# Mutating a minibinder against a YHS domain protein

The starting design is a helical minibinder of 75 residues that rests against its target, a YHS domain protein from Pseudomonadota, mainly through its first and fourth helices.

Target sequence: MARRFFISLLLFLFTGQNYAGGYFNSNARGVAIGGYDPVVYFVLKMAAQGTDAHQTDWQGVTWYFSNEKHKNMFVSDPEGFAPKFGGWCAMAMTGGQVAEVDFDNGWTVDATGLYFNINKDVRLRWLRGYNRNVRKGNESWPDTRRAIEQGSATIHRRTQMPDYYND

Starting binder: MSDIEKILAKKEKILEKIQSLDAQDFKGYHKEKISPKVFLLVEDMDYEELKKNRKQWIRRLKKDIKEIREEIKKE

Co-folded model of the target and the binder:
């Protein structure tokens, strides 16, 4: 009863917000990380758009891929390929803040996973203190994830951020 | 070495390795070593995709290295 009622309420409250995807950075259609292929960052060290011709649903959002091979790799280990911090800005996450990112120029893949930042300049600043910033982001993430899932997190948009966030 | 300097060194090593490879050198990297959790070194990359995209990948890696070097110099 409560579960059914809660699901119905969530559907009526979501008017293009990404609450349907839980904590992942997704668009109004529920597509994760702007439709970028999460696997391509690992295997080619590149950013590339996926297509709806190669997709899977995971954790309440739709993931796009460049090809079926990348889709199959993701399906075999989605937690290993999914971006850290739900695909939200890793630098903002050091303070428990949720911010949009640049999927094309703001990404980093290293031993601990795939990270995004709001733009390339923030990424470079984040790299200056990489180990500390990853640790602080990990410390803030459980509470911040919960706030995103509950719809109580403020999401900072790239177009509304000061110029230093936008390059 | 600072964190960003270690990251730069890793990227410089990857660039050097990819620039020195040709079609015969790719035979030394086995597909079974490509895994979702295997890291960031060139030997862990998808060889078919790397062969197809090598020039674009080198260009993007060179740009990234340049930007990281410039960031280090700001100190």
């Amino acid at each position: 009863m409560a579960r059914r009622f809660f699901i119905s309420l969530l559907l009526f409250l979501f008017t293009g917000q990404n609450y349907a995807g839980g904590y992942f950075n997704s668009n109004a259609r529920g597509v994760a990380i702007g439709g970028y292929d999460p696997v391509v960052y690992f295997v080619l060290k590149m950013a590339a758009q996926g297509t709806d011709a190669h997709q899977t649903d995971w954790q309440g959002v739709t993931w796009y891929f460049s090809n079926e091979k990348h889709k199959n790799m993701f399906v075999s280990d989605p937690e290993g390929f999914a971006p850290k911090f739900g695909g939200w800005c890793a630098m903002a996450m050091t303070g428990g803040q949720v911010a949009e990112v640049d999927f094309d120029n703001g990404w980093t893949v290293d031993a601990t996973g795939l990270y995004f930042n709001i733009n390339k300049d923030v990424r470079l600043r984040w790299l200056r203190g990489y180990n500390r910033n990853v640790r602080k982001g990990n410390e803030s993430w459980p509470d911040t994830r919960r706030a995103i899932e509950q719809g109580s997190a403020t999401i900072h948009r790239r177009t509304q951020m000061p110029d230093y966030y936008n390059d | 070495m600072s964190d960003i300097e270690k990251i730069l060194a890793k990227k410089e090593k990857i660039l050097e390795k990819i620039q020195s490879l040709d079609a015969q050198d790719f035979k030394g990297y086995h597909k079974e070593k490509i895994s979702p959790k295997v890291f960031l070194l060139v030997e862990d990359m998808d060889y078919e995709e790397l062969k197809k995209n090598r020039k674009q990948w080198i260009r993007r890696l060179k740009k990234d290295i340049k930007e990281i070097r410039e960031e280090i110099k700001k100190e």

The binder's helix 1 and the end of its helix 4 meet the target's largely helical stretch from Lys120 to Asn131, combining hydrophobic packing with salt bridges. The beginning of helix 4 and the preceding loop lie against target Val43, Leu44, Lys45 and Lys69.

All structures and outcomes here are computed, not measured. Each step mutates the incumbent, the best binder so far.

## Step 1: Glu71Asp

Q: Binder Glu71, in helix 4, packs against target Leu124 and Arg128, with a salt bridge and a backbone hydrogen bond to the latter. Would ordering Glu71Asp give me a better binder?

A: No, a worse one is predicted, with no reliable placement on the target. Aspartate keeps the charge but is one carbon shorter, so reach may matter here.

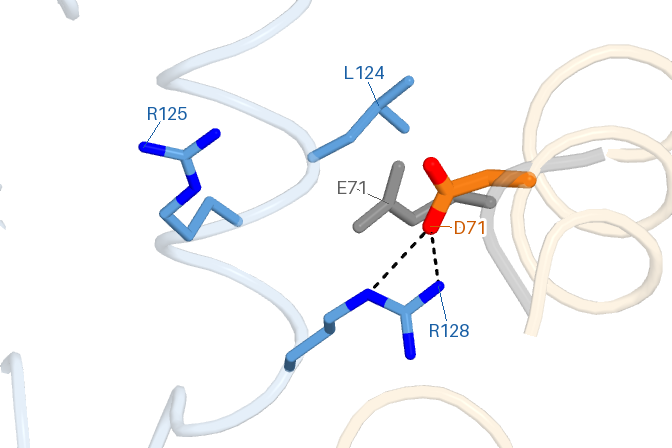
Glu71Asp beside target Leu124, Arg125 and Arg128, with the old side chain gray, the new one orange and target residues blue. The close-ups each come from a single predicted structure, whose polar contacts are dashed; only those that persist from model to model count as bonds in the text.

## Step 2: Lys74Leu and Glu75Ala

Q: Binder Lys74, in helix 4, has no stable target contact, while the terminal Glu75 packs and forms a salt bridge with target Arg128. Is this double mutant a weaker or stronger partner?

A: Much weaker, the prediction suggests, and its position is uncertain. Losing the salt bridge is a plausible cause, though the mutations are not tested separately.

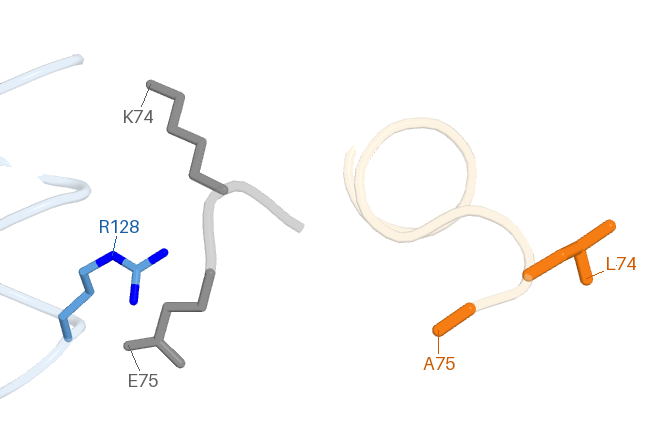
Lys74Leu and Glu75Ala overlaid on the earlier pose, with target Arg128.

## Step 3: Asp3Asn, Asn53Val and Glu67Ala

Q: Binder Asp3, in helix 1, hydrogen-bonds to the backbone of target Tyr130 and Asn131. In helix 4, Asn53 grazes target Leu44 and Met46, and Glu67 pairs with target Lys120. Would these mutations hurt binding?

A: Yes, they are predicted to hurt badly, and no dependable complex emerges. Removing two acids that face a basic stretch of the target may contribute, as may valine's poor fit in helices.

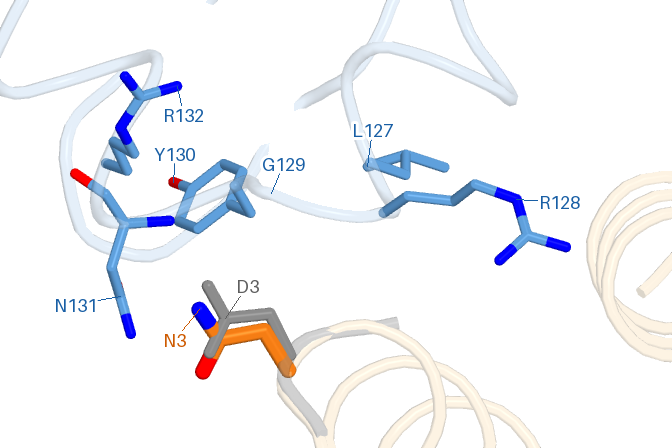
Asp3Asn overlaid on the earlier pose, near target Tyr130 and Asn131.

## Step 4: Phe39Tyr, Gln56Met and Trp57Asp

Q: Binder Phe39, in helix 3, has no lasting target contact. In helix 4, Gln56 brushes target Met46, while Trp57 lies against target Leu44 and Lys45 and hydrogen-bonds to the Leu44 backbone. Would this trio give me a better binder?

A: No, a far worse one is expected, without a clear binding mode. Replacing the broad indole with a small acid is the likeliest culprit.

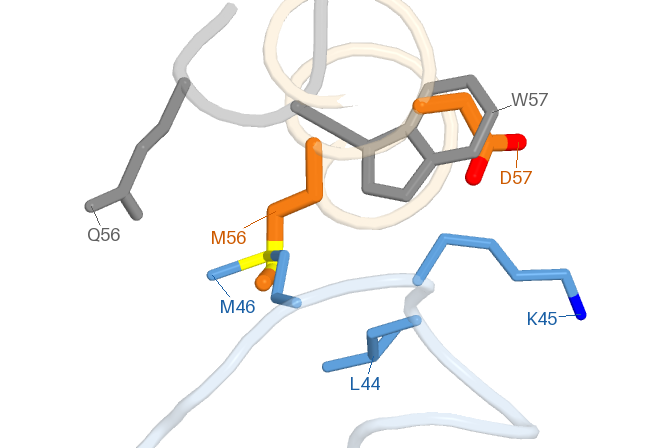
Trp57Asp and Gln56Met overlaid on the earlier pose, with target Leu44, Lys45 and Met46.

## Step 5: Pro36Lys and Glu49Pro

Q: Binder Pro36, in helix 3, skims target Asp77 and Gly80. Glu49, in helix 4, rests on target Leu44 and hydrogen-bonds to target Asn67. Is this variant a weaker or stronger partner?

A: Apparently neither, as modelled, so the incumbent stays. The binder shifts, with Lys36 finding no steady partner and Pro49 only grazing target Leu44. The glutamate's contacts seem dispensable, or the shift offsets their loss.

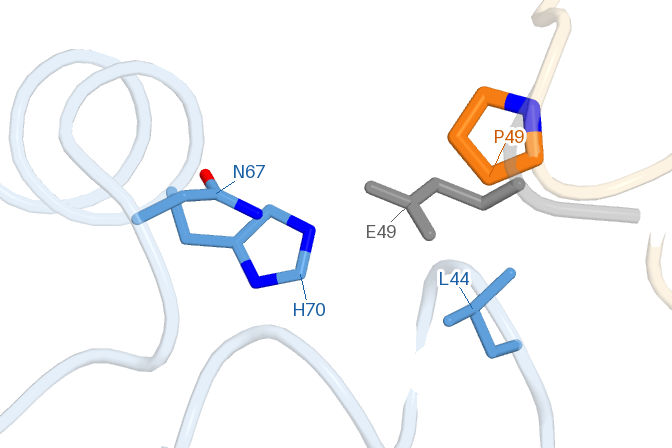
Glu49Pro beside target Leu44, Asn67 and His70.

## Step 6: Ile4Val, Trp57Tyr and Arg60Ile

Q: Binder Ile4, in helix 1, sits against target Leu127 and Arg128. In helix 4, Trp57 covers target Leu44 and Lys45, and Arg60 has no consistent partner. Would these mutations hurt how the binder sticks?

A: Yes, a large loss is predicted, leaving the docking unresolved. Shrinking two packing side chains could loosen both ends of the interface at once.

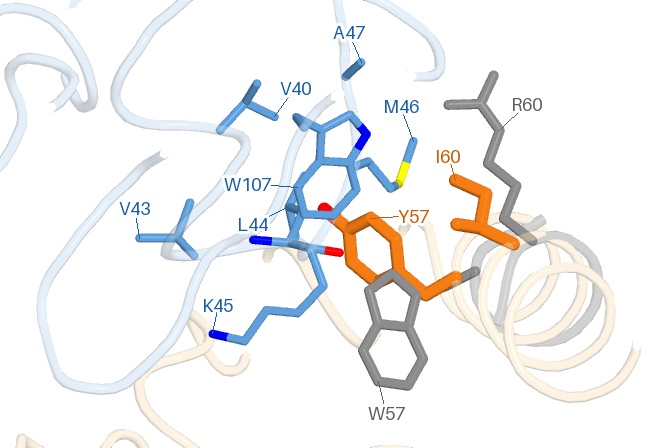
Trp57Tyr and Arg60Ile overlaid on the earlier pose, near target Leu44, Lys45 and Trp107.

## Step 7: Leu40Pro, Leu50Glu and Glu75Gly

Q: Binder Leu40 (helix 3) and Leu50 (helix 4) lightly touch target Lys45 and Leu44, respectively, and binder Glu75 pairs with target Arg128. Would ordering this variant get me a better binder?

A: No, it is computed to be far worse and cannot be placed reliably. Proline may disrupt helix 3, glutamate puts charge near a hydrophobic patch, and glycine cannot form the terminal salt bridge. Any of these could contribute.

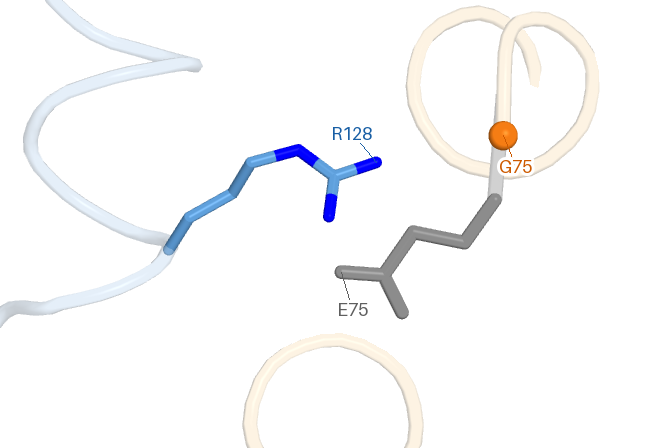
Glu75Gly overlaid on the earlier pose, with target Arg128.

## Step 8: Met45Trp

Q: Binder Met45, in the loop before helix 4, nestles against target Val43 and Leu44. Is Met45Trp a weaker or stronger partner?

A: Neither, by prediction, and methionine stays. Tryptophan packs against target Lys69, His70 and Met73 instead, apparently trading one patch for another of similar value.

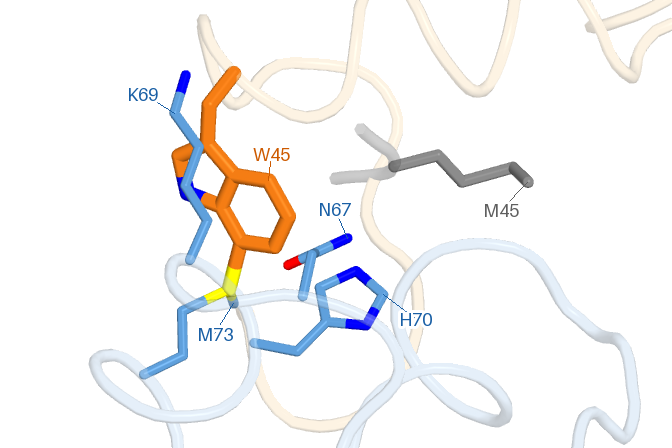
Met45Trp near target Lys69, His70 and Met73, with the old binder overlaid on the new pose.

## Step 9: Asp3Ile and Ile68Asp

Q: Binder Asp3 hydrogen-bonds to target Tyr130 and Asn131, and Ile68, in helix 4, leans on target Leu127. Would swapping their side chains hurt binding?

A: Yes, it is predicted to hurt, and no trustworthy pose results. Isoleucine's side chain cannot hydrogen-bond, and aspartate is a poor neighbor for leucine, so either mismatch could be responsible.

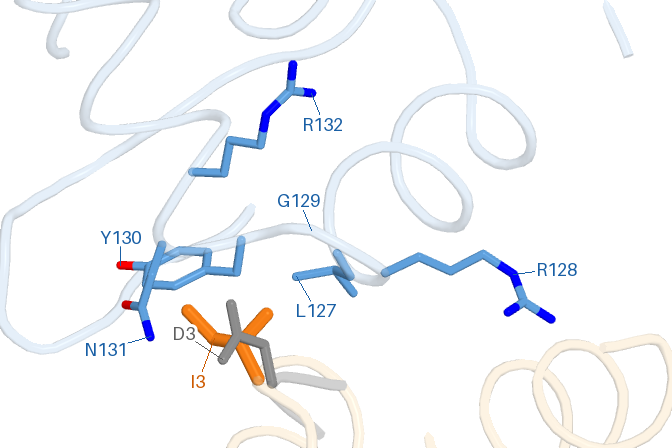
Asp3Ile overlaid on the earlier pose, near target Tyr130 and Asn131.

## Step 10: Asn53Leu

Q: Binder Asn53, in helix 4, makes only glancing contact with target Leu44 and Met46. Would ordering Asn53Leu give me a better binder?

A: Yes, a far better one is predicted, and it becomes the incumbent. Leu53 packs against target Leu44 and the binder shifts. In helix 3, Lys37 and Val38 now meet target Phe81, and Leu41 meets target Val43. Binder Lys11 no longer sits near the like-charged target Arg123, while binder Glu49 loses its contacts.

Leucine favors helices and suits a hydrophobic neighbor, but much of the gain probably comes from reseating the whole binder.

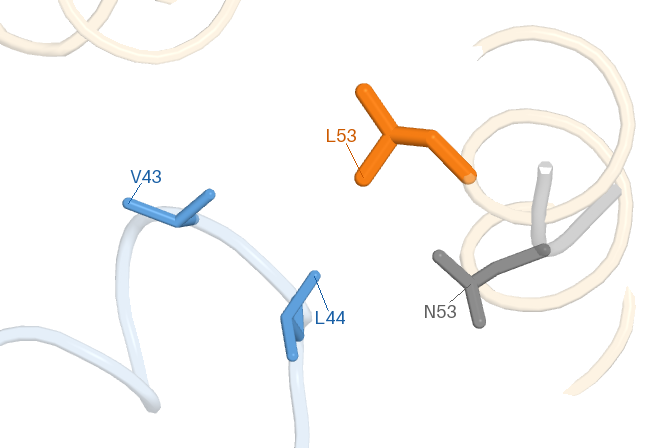
Asn53Leu beside target Val43 and Leu44, with the old binder overlaid on the new pose.

## Step 11: Arg60Lys

Q: Binder Arg60 now lies against target Lys45 and Trp107 and hydrogen-bonds to the Trp107 backbone, close to the positive target Arg123. Is Arg60Lys a weaker or stronger partner?

A: Weaker, it appears from the model. Lysine keeps the packing and the nearby like charge but loses the hydrogen bond, which suggests that arginine's guanidinium group offers more than charge.

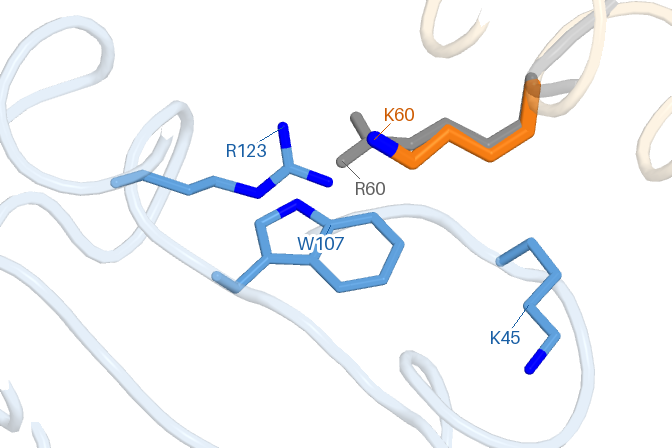
Arg60Lys among target Lys45, Trp107 and Arg123.

## Step 12: Lys6Leu, His30Leu and Lys37Ser

Q: Binder Lys6 (helix 1) and His30 (helix 2) lack steady target contacts. Lys37, in helix 3, touches target Phe42, Gly80 and Phe81 and hydrogen-bonds to the Gly80 backbone. Would these mutations hurt binding?

A: No, they are actually expected to help, and all three join the incumbent. Ser37 hydrogen-bonds to target Asp77 and packs against it and Phe81. Binder Asp44 gains a salt bridge to target Lys69, and binder Leu53 reaches target Val43. Serine may fit this patch more snugly, although the two leucines, still without steady target contacts, could help through the fold.

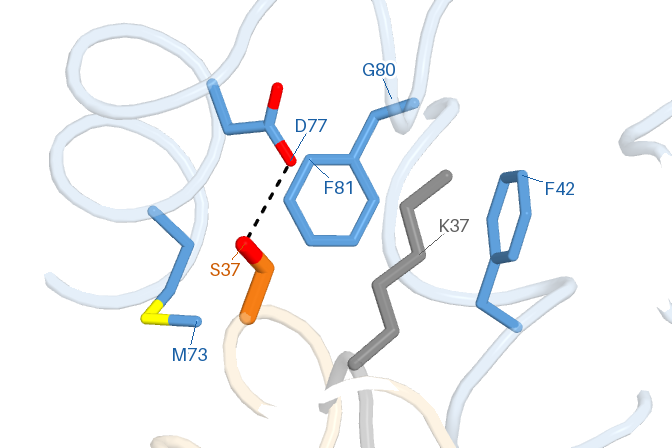
Lys37Ser near target Phe42, Asp77, Gly80 and Phe81.

## Step 13: Leu41Tyr, Asp64Asn and Glu71Leu

Q: Binder Leu41, in helix 3, sits among target Val43, Lys69, His70 and Met73. In helix 4, Asp64 and Glu71 form salt bridges with target Arg123 and Arg128, respectively. Would this combination give me a better binder?

A: No, the prediction is far worse. Tyr41 adds hydrogen bonds to target Lys69 and His70, but both salt bridges vanish, as does binder Ser37's bond to target Asp77. Binder Glu67 picks up target Arg123. Lost charge pairing or crowding by tyrosine may outweigh the new contacts.

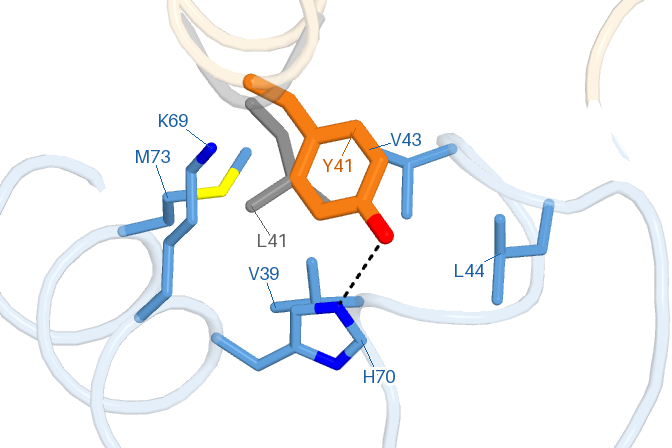
Leu41Tyr among target Val43, Lys69, His70 and Met73.

## Step 14: Trp57Tyr and Arg60Ile

Q: Binder Trp57 and Arg60 both rest on target Lys45, and they hydrogen-bond to the backbones of target Val43 and Trp107, respectively. Is this variant a weaker or stronger partner?

A: Weaker, by prediction. Tyr57 preserves tryptophan's contacts, but Ile60 loses target Trp107 entirely, and binder Leu53 slips off target Val43. Step 11 makes the missing arginine hydrogen bond a likely cause, without clearing the tyrosine.

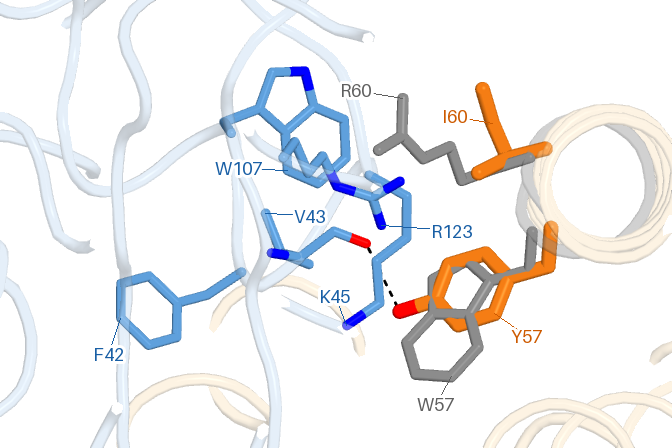
Trp57Tyr and Arg60Ile near target Val43, Lys45 and Trp107.

## Step 15: Asp64Tyr

Q: Binder Asp64, midway along helix 4, forms a salt bridge with target Arg123. Would Asp64Tyr hurt how the binder sticks?

A: Yes, it is predicted to hurt greatly. Tyr64 packs against target Leu127, binder Glu67 switches from target Lys120 to Arg123, and binder Arg60 loses its bond to target Trp107. The aspartate seems to organize a polar network, perhaps also easing repulsion between the two arginines.

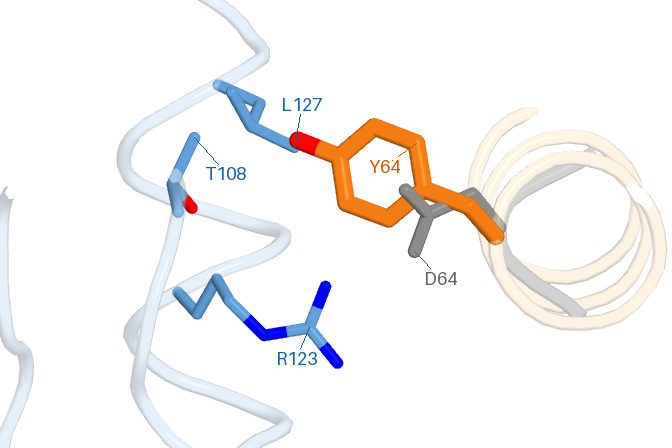
Asp64Tyr beside target Thr108, Arg123 and Leu127.

## Step 16: Val38Ile and Leu41Gly

Q: In binder helix 3, Val38 contacts target Phe42, Val43 and Phe81, and Leu41 contacts target Val43, Lys69, His70 and Met73. Would ordering this pair give me a better binder?

A: Yes, a better one is predicted, and both mutations carry forward. Ile38 keeps valine's partners, while Gly41 scarcely reaches the target. Binder Leu40 gains a backbone hydrogen bond with target Lys69, though binder Leu53 loses target Val43. Isoleucine may fill the hydrophobic patch more fully, or glycine may let the helix settle closer.

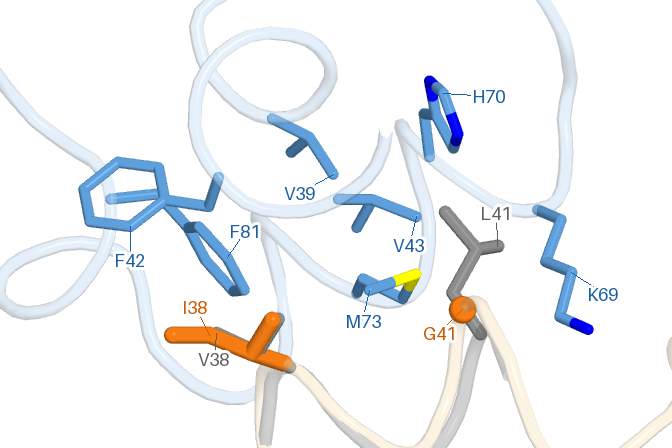
Val38Ile and Leu41Gly near target Phe42, Val43, Lys69 and Phe81.

## Step 17: Leu53Tyr

Q: Binder Leu53, in helix 4, lies against target Leu44. Is Leu53Tyr a weaker or stronger partner?

A: Weaker, as computed. Tyrosine packs against target Val43 and Leu44 and adds a hydrogen bond to the Val43 backbone, so the contacts do not explain the decline.

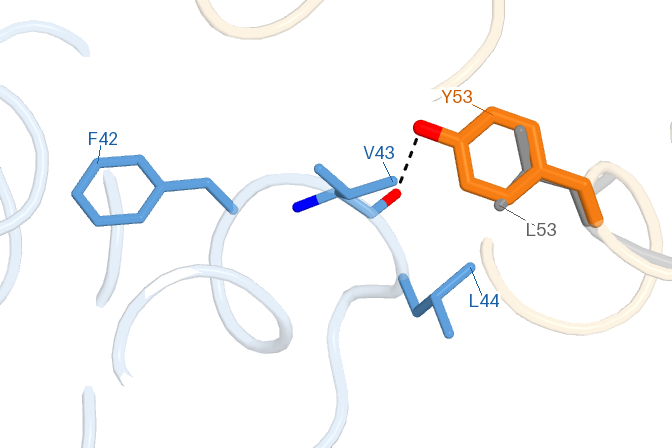
Leu53Tyr beside target Phe42, Val43 and Leu44.

## Step 18: Glu71Leu

Q: Binder Glu71 still rests on target Leu124 and Arg128, with its salt bridge and backbone hydrogen bond to Arg128. Would Glu71Leu hurt binding?

A: No, no real effect is predicted, so glutamate stays. Leucine keeps the local packing while both polar links go, along with some packing by binder Asp3, Ile7 and Gln56. Read with step 1, this suggests that packing matters more than charge here, and that step 13's loss owes more to its other mutations.

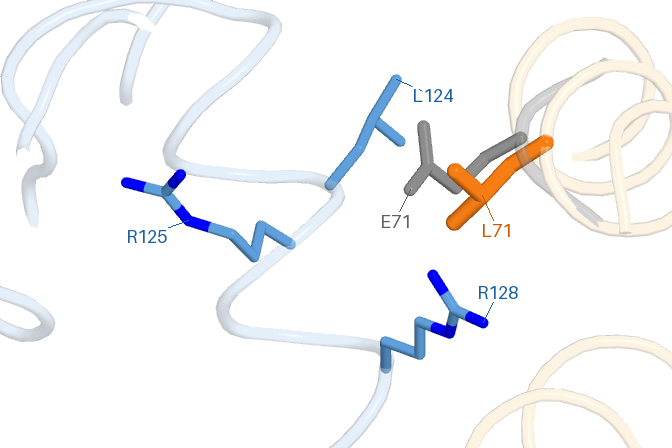
Glu71Leu beside target Leu124, Arg125 and Arg128.

## The resulting design

The best design comes from step 16 and is predicted to bind far better than the start. It carries Lys6Leu, His30Leu, Lys37Ser, Val38Ile, Leu41Gly and Asn53Leu.

Final binder: MSDIELILAKKEKILEKIQSLDAQDFKGYLKEKISPSIFLGVEDMDYEELKKLRKQWIRRLKKDIKEIREEIKKE

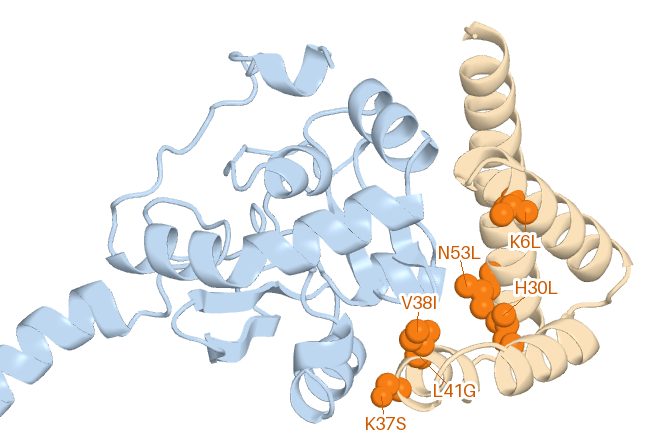
The final complex, with the target pale blue, the binder pale orange and side chains that differ from the start as orange spheres.

## What this target wants

The predictions favor aliphatic side chains on the target's hydrophobic patch, above all binder Leu53 against target Leu44. In helix 3, they favor Ile38 against target Phe42, Val43 and Phe81, Ser37 bonding to target Asp77, and a small residue at 41, although each arrives with other mutations.

Along binder helix 4, they favor Arg60 bonding to the backbone of target Trp107, Asp64 pairing with target Arg123, and enough side chain at 71 to pack against target Leu124 and Arg128. Combined mutations give weaker support for keeping the binder's aromatic Trp57, hydrophobic Ile4 and Ile68, and acidic Asp3, Glu67 and Glu75.

They disfavor tyrosine at binder position 53 or 64, lysine at 60, aspartate at 71, and removing several interface acids at once.